# Reading a minibinder's interface with an anti-sigma factor antagonist

The starting design is an 84-residue minibinder that rests three helices and a loop against its target, an anti-sigma factor antagonist from Parabacteroides.

Starting design: PKDDMIEIVSEIKETGDADKAIRRAVKLARKYGNPQLGLIVAFVLGLHKLDEEKGDGMETRENKIKYIAKYRKRFMKELAEANN

Target: MEVVIDQKGEETVIKIKGRLDTNTARECEEKVLPVWENPGVKVCVDCSDLEYVSSAGLRLFLILQKMTTAKKGSLRLIGMRNVVRETFSLTGFNALFKIEDVK

Structure prediction before any mutation:
């Protein structure tokens, strides 16, 4: 698992690569937490290289949403691939997030 | 309702107590008049149980569907009983 954080204009892009499981979700959370230090942050999570999400990974996404709400920012998810998209669909997580297709 | 969901999901991770998680999922659905909120918790519980039993990274699509369906049925049954 690798996470890359870039500032692209007004938006902070968090790109997550590989697998989000029990240990890697914790590592990812620690690395991305500073993104929500300032109020009003606009966050885009780029899921185009995210291969797999476990229950721990789903919890991570809920935490990201909570941090966003607390800072009155915005959060959108892009580039979600078939396996992860299926997991979100099966769990109903689609209803909790702004999920967009990359063109 | 997201704070409530995160609390329940965190408790699932810490305890693995499926009975308590389902009861809290039913209470959540009733609190907000929205069964979907409880279903999401039940589905996360299902995937958590799959992770416990098969280990991280050993999940097949078939196993995900099986565990999600198991805890969906249990949540729906207990929600119906609570509404009676």
């Amino acid at each position: 698992m690798e996470v890359v954080i870039d500032q692209k204009g007004e938006e902070t892009v968090i790109k997550i690569k590989g697998r989000l499981d029990t240990n890697t979700a914790r590592e990812c959370e620690e690395k991305v937490l500073p993104v929500w230090e300032n109020p009003g942050v606009k966050v885009c999570v780029d899921c185009s290289d995210l291969e797999y999400v476990s229950s721990a990974g789903l919890r991570l996404f809920l935490i990201l949403q909570k941090m966003t709400t607390a800072k009155k920012g915005s959060l959108r998810l892009i580039g979600m691939r078939n396996v992860v998209r299926e997991t979100f669909s099966l769990t109903g997580f689609n209803a909790l997030f702004k999920i967009e297709d990359v063109k | 309702p997201k704070d409530d969901m995160i609390e329940i999901v965190s408790e699932i991770k810490e305890t693995g107590d499926a009975d308590k998680a389902i009861r809290r999922a039913v209470k959540l659905a009733r609190k907000y008049g929205n069964p979907q909120l409880g279903l999401i918790v039940a589905f996360v519980l299902g995937l958590h149980k799959l992770d416990e039993e098969k280990g991280d990274g050993m999940e097949t699509r078939e196993n995900k569907i099986k565990y999600i369906a198991k805890y969906r049925k249990r949540f729906m049954k207990e929600l119906a009983e609570a509404n009676n």

Binder helix 1 lies along target R59, L62, Q65 and K66, while helix 3 covers target T91, F93 and L96 and reaches S55. The following loop meets target D21, T22 and Y52, and helix 4 sits against target E86, T87 and L90. All structures and binding effects here are computed, not measured. Each mutant is made from the best design so far and compared with it.

1. I68E puts a carboxylate in helix 4, where isoleucine rests against target L90. Which way does predicted affinity shift? Sharply downward, so I68 stays. The mutant cannot be placed reliably on the target, probably because a charge is costly to bury against leucine.

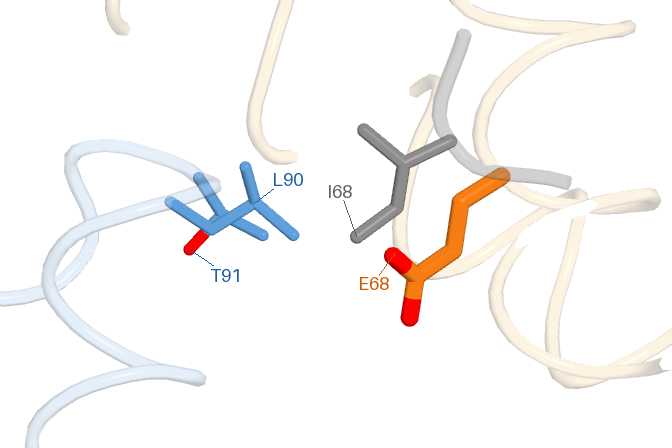
I68E near target L90 and T91, with the old side chain gray, the new one orange and target residues blue. The close-ups each come from a single predicted structure, whose polar contacts are dashed; the text follows the consensus of the predictions, so the two can differ.

2. D51L replaces a helix 3 aspartate that hydrogen-bonds to the side chain and backbone of target S55. Is this mutant predicted to be a poorer binder? Yes, far poorer, and it is dropped. No dependable bound arrangement emerges. Leucine's side chain cannot form hydrogen bonds, which suggests that target S55 needs a polar partner here.

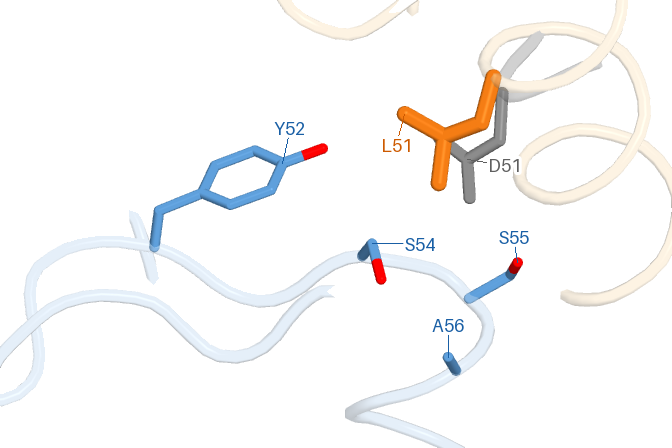
D51L laid onto the earlier design's pose, beside target Y52, S54, S55 and A56.

3. D51E lengthens that same partner of target S55 by one carbon. Does it compromise predicted binding? No, it greatly strengthens it, and the edit is carried forward. Binder E51 keeps the hydrogen bonds and also nestles against target S54 and S55. Elsewhere, the backbone of binder G57 bonds to target Y52 and binder K64 meets target L90, though binder L47 leaves target T91. The extra reach may let the surrounding interface settle more comfortably.

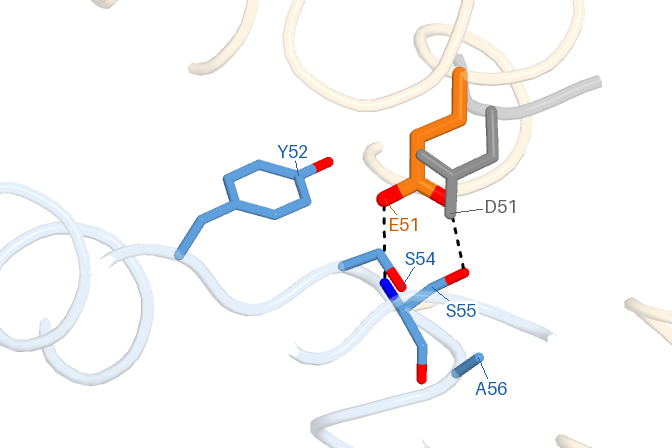
D51E beside target Y52, S54, S55 and A56.

4. K2L changes a helix 1 lysine lying against target Q65 and K66. For modelled binding, is it an upgrade or a downgrade? An upgrade, and L2 joins E51 in the best design so far. Leucine touches the same residues, and binder K13 gains contact with target T22. A nonpolar side chain plausibly suits the carbon stems of target Q65 and K66, without bringing another positive charge near that lysine.

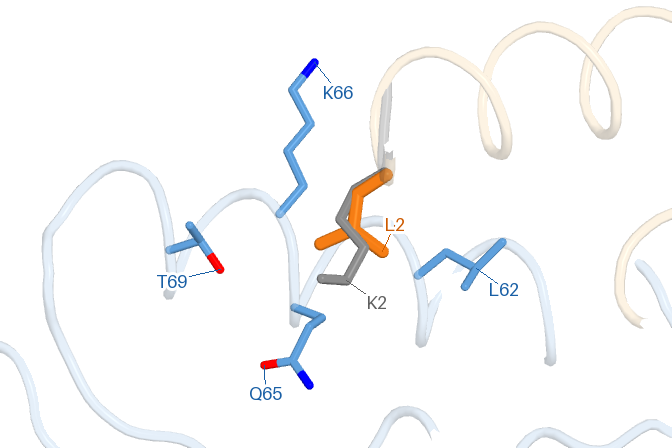
K2L among target L62, Q65, K66 and T69.

5. E59T shortens a loop residue that leans on target Y52 and hydrogen-bonds to it. Does computed binding rise? No, it stays about flat, and E59 remains. Threonine makes no lasting target contact, but binder M58 now lies against target Y52, which may offset the loss.

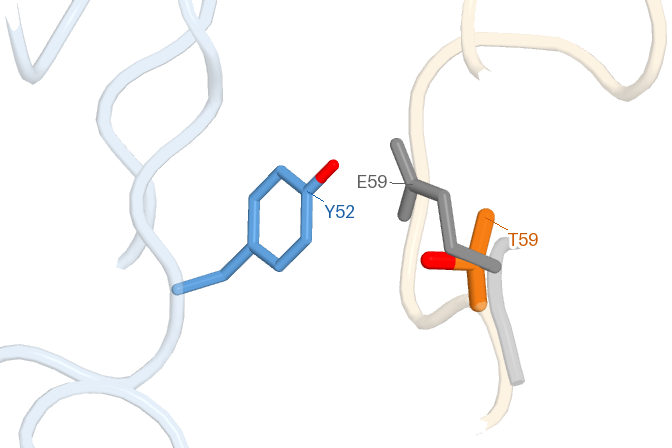
E59T near target Y52.

6. L47N puts an amide in helix 3, where leucine now touches target S55. In which direction is affinity expected to move? Downward, so L47 stays. Asparagine hydrogen-bonds to target S55, as does the backbone of binder H48, but binder K64 loses its salt bridge to target E86. The new bonds apparently do not repay the loss of that bridge and of leucine's nonpolar packing.

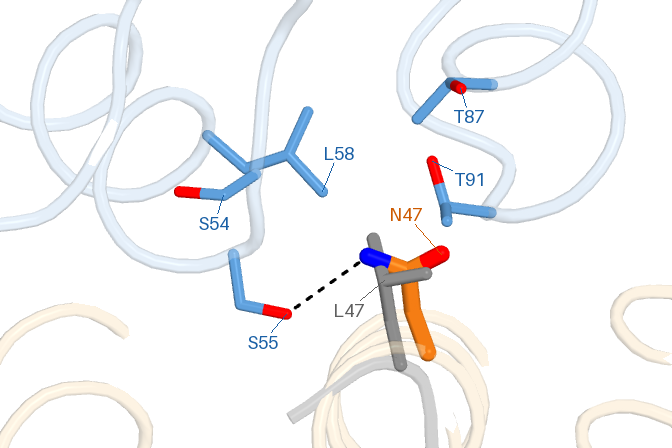
L47N among target S54, S55, L58, T87 and T91.

7. G57N adds a side chain to the loop glycine whose backbone bonds to target Y52. Is the mutant a poorer binder in the prediction? No, about equivalent, and G57 is kept. Asparagine has no persistent contact with the target, so the backbone bond seems dispensable.

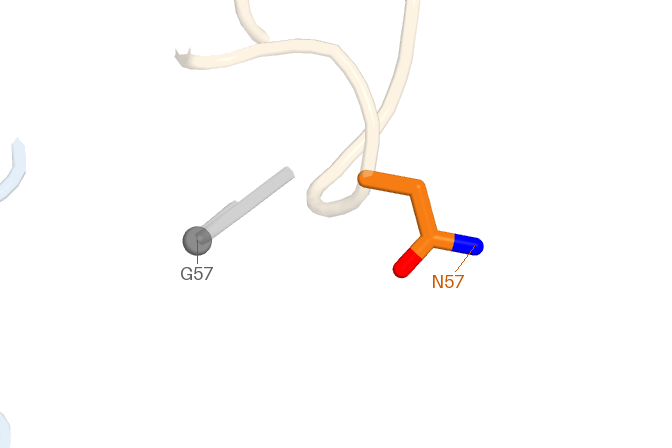
G57N with the old binder laid onto the new pose and no target residue close enough to draw.

8. L2I moves the branch point of the side chain touching target Q65 and K66. Is modelled binding compromised? No, it is intact at about the same level, and L2 stays. Isoleucine keeps those neighbors and also reaches target L62. Aliphatic character seems to matter more here than exact shape.

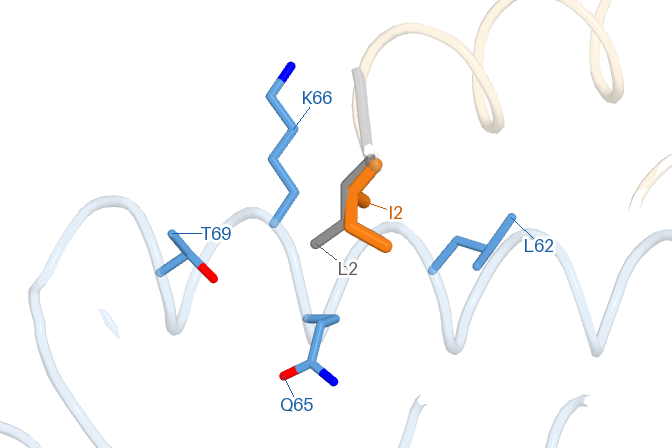
L2I among target L62, Q65, K66 and T69.

9. D3Q neutralizes a helix 1 aspartate that touches target K66 and forms a salt bridge with it. Is that a predicted upgrade or downgrade? Neither, it is a sideways move, and D3 remains. Glutamine still lies against target K66 and hydrogen-bonds to it, perhaps a fair substitute for the charge pair.

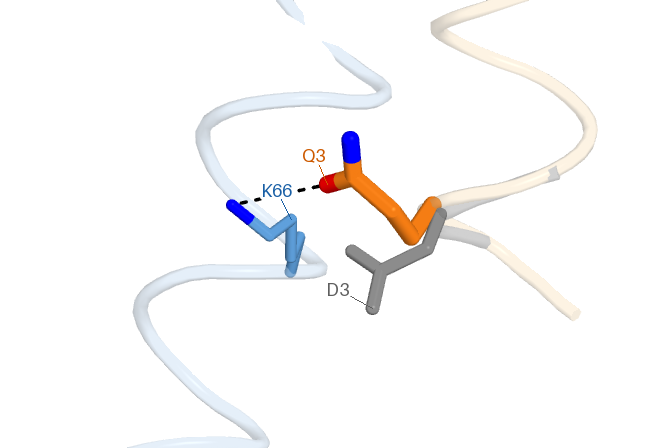
D3Q beside target K66.

10. L47H swaps the leucine against target S55 for a polar ring. Does predicted binding rise? No, it falls, and the edit is set aside. Histidine bonds to the backbone of target V53 and contacts target S54 and T87, while binder H48 engages target S55. As with asparagine, stripping water from a polar group may cost more than its new bonds return.

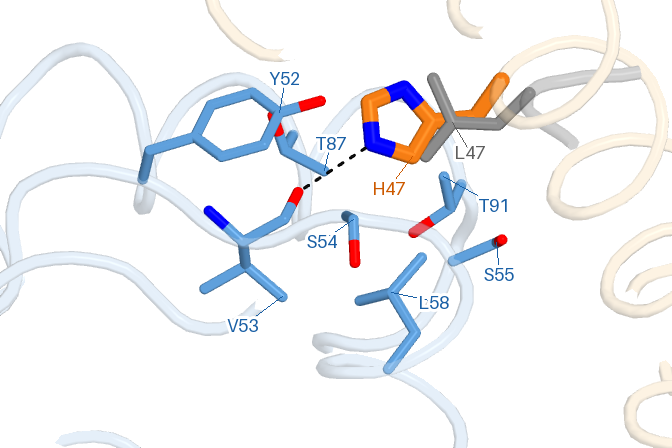
L47H among target Y52, V53, S54, S55, L58, T87 and T91.

11. E51D shortens the glutamate that fits against target S54 and S55 and bonds to the latter's side chain and backbone. Where does computed affinity go? Down, so E51 stays. Aspartate holds only the bond to the side chain of target S55, and binder G57 loses its bond to target Y52. Reach again looks important, now with binder L2 present.

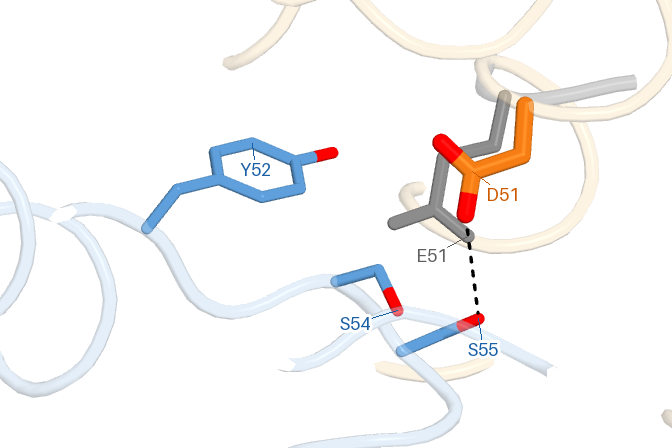
E51D beside target Y52, S54 and S55.

12. G57F places a large ring on the glycine whose backbone bonds to target Y52. Should we expect a poorer binder? No, the prediction is a roughly equivalent one, and G57 remains. The bond disappears and phenylalanine finds no stable partner on the target. The position probably tolerates bulk because its side chain stays out of the interface.

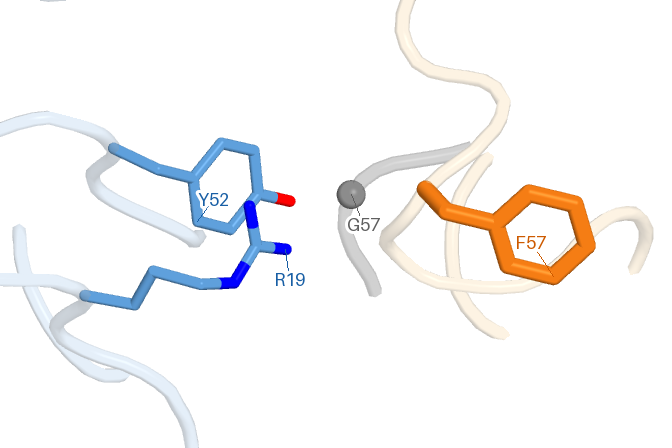
G57F near target R19 and Y52.

13. R61L removes a helix 4 arginine that lies along target E86 and forms a salt bridge with it. Does this compromise computed binding? No, it is essentially intact, though R61 is kept. Leucine still touches target E86, and binder D56 gains contact with target Y52. The bridge may be expendable because binder K64 also pairs with target E86.

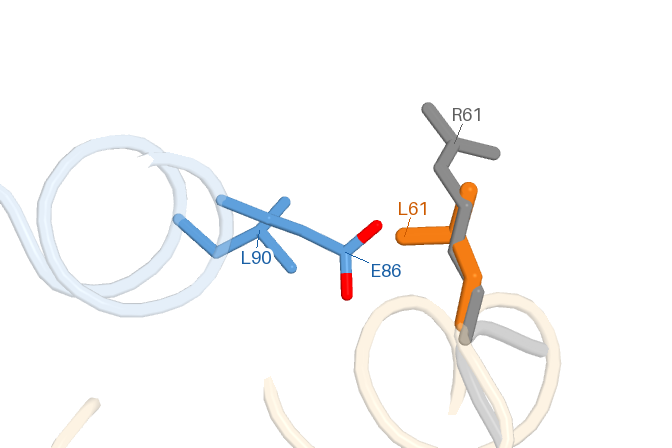
R61L beside target E86 and L90.

14. I68L exchanges the isoleucine against target L90 for its isomer. Is modelled binding upgraded or downgraded? Neither, and I68 stays. Leucine keeps that contact, although binder I65 loses its own with target L90 and binder L47 shifts from target S55 to T91. Taken with I68E, this suggests a need for nonpolar character with some freedom of shape.

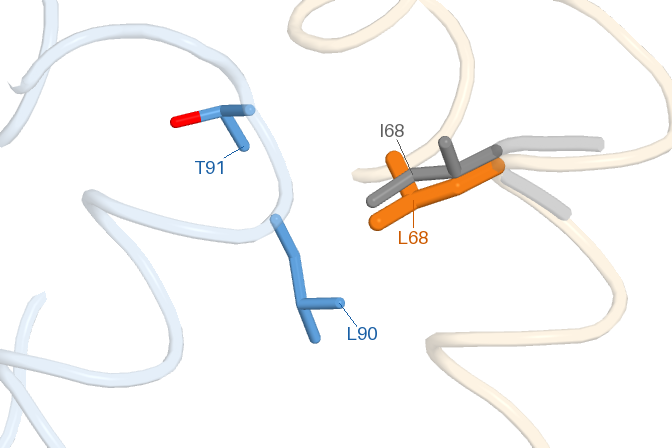
I68L near target L90 and T91.

15. V9Y enlarges a helix 1 valine that touches target R59. Is binding expected to rise? No, it falls, and V9 is retained. Tyrosine contacts target L62 and F93 as well as R59, so the contacts alone do not explain the drop. One possibility is that the ring crowds a space better suited to valine.

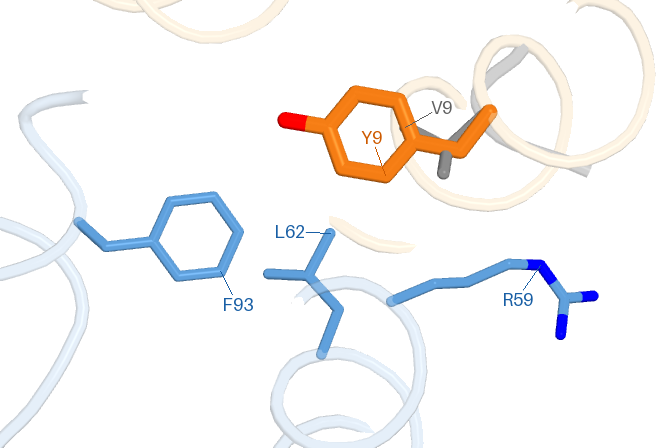
V9Y among target R59, L62 and F93.

16. E51Q removes the charge from the glutamate that sits against target S54 and bonds to target S55. How does predicted affinity shift? Hardly at all, and E51 remains. Glutamine preserves the bonds to the side chain and backbone of target S55, touches S54 and adds a bond to Y52. Across the variants here, length and hydrogen bonding appear to count for more than charge.

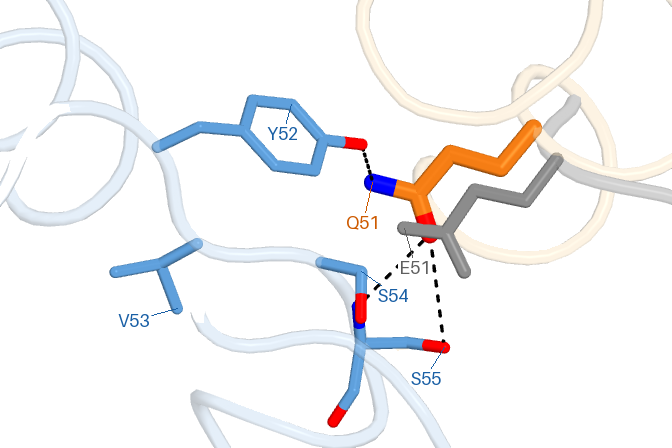
E51Q beside target Y52, V53, S54 and S55.

17. L2H puts an imidazole ring where leucine meets target Q65 and K66. Is the modelled mutant a poorer binder? Yes, so L2 stays. Histidine touches the same residues, leaving chemistry as the likely difference: leucine and isoleucine offer a nonpolar surface, whereas histidine and lysine bring polar groups.

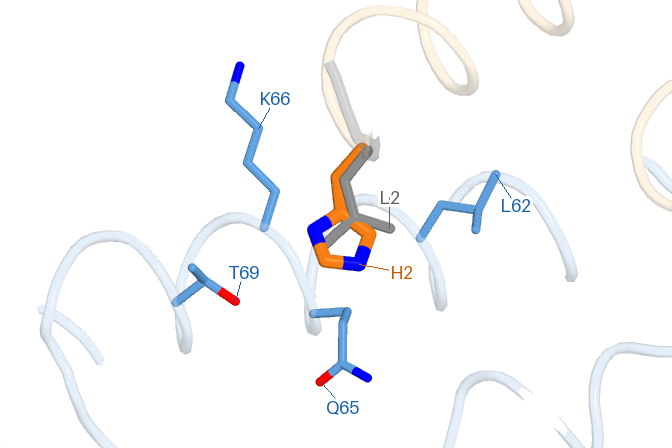
L2H among target L62, Q65, K66 and T69.

18. K13L replaces a helix 1 lysine that touches target T22 and hydrogen-bonds to it. Does predicted binding suffer? No, it strengthens, and L13 is carried forward with L2 and E51. Leucine settles against target S55, A56 and R59, while binder H48 bonds to target S55 and binder D56 meets target Y52. The gain probably reflects nonpolar packing, perhaps helped by removing a positive charge from the neighborhood of target R59.

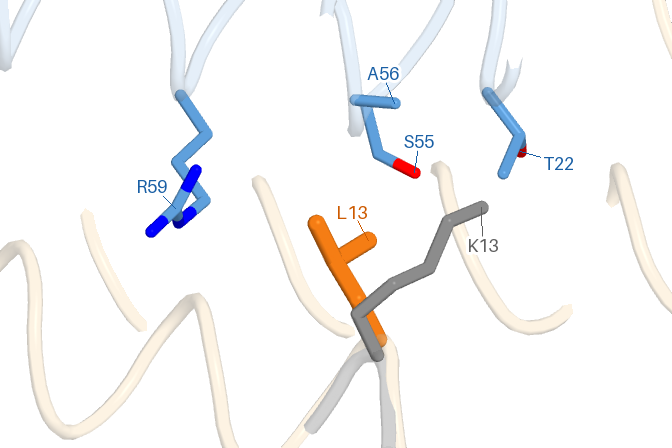
K13L among target T22, S55, A56 and R59.

19. I6E introduces a charge in helix 1, where isoleucine lies against target L62, I63 and K66. Is it an upgrade or a downgrade in computed binding? A sideways move, and I6 stays. Glutamate still touches target L62 and I63 and forms salt bridges with target R59 and K66, while binder V9 reaches target L62. Those positive partners may compensate for the charge, something target L90 could not offer in I68E.

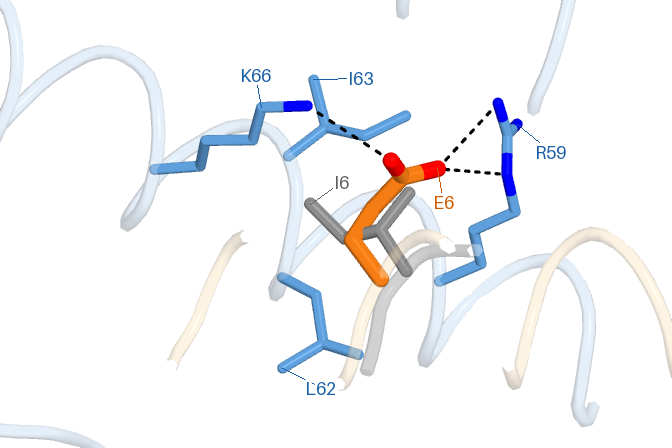
I6E among target R59, L62, I63 and K66.

The best design overall is K2L+K13L+D51E. It is predicted to bind far better than the start, and its interface is modelled with confidence.

Final design: PLDDMIEIVSEILETGDADKAIRRAVKLARKYGNPQLGLIVAFVLGLHKLEEEKGDGMETRENKIKYIAKYRKRFMKELAEANN

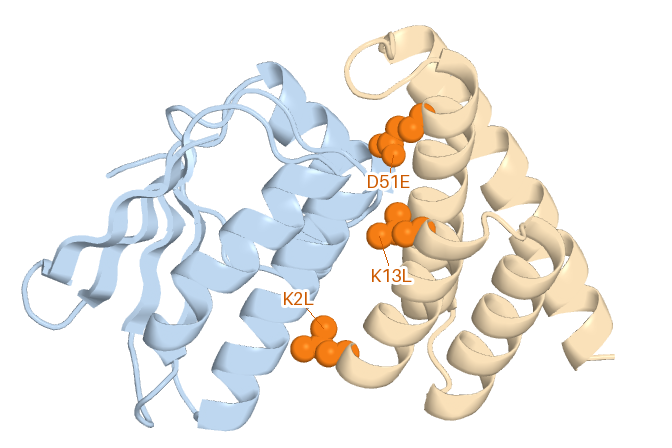
The whole final complex, with the target pale blue, the binder pale orange and the side chains that differ from the start as orange spheres.

For this target, the predictions favor a polar anchor supported by aliphatic packing. The anchor is binder position 51, where glutamate or glutamine reaches both the side chain and backbone of target S55. Around it, they favor leucine at binder 47 against target S55, and at binder 13 against target S55, A56 and R59. Leucine or isoleucine suits binder 2 against target Q65 and K66, and binder 68 against target L90. Binder I40, F43 and V44 cover the target patch of T91, F93 and L96, though no mutant tests them.

Binder positions 3, 6, 57, 59 and 61 accept the substitutions tried with little predicted change, even when a hydrogen bond or salt bridge is lost. The predictions advise against a shorter or nonpolar side chain at binder 51, a negative charge at 68, polar replacements at 2 or 47, and a bulky ring at 9, even where the replacement touches more of the target.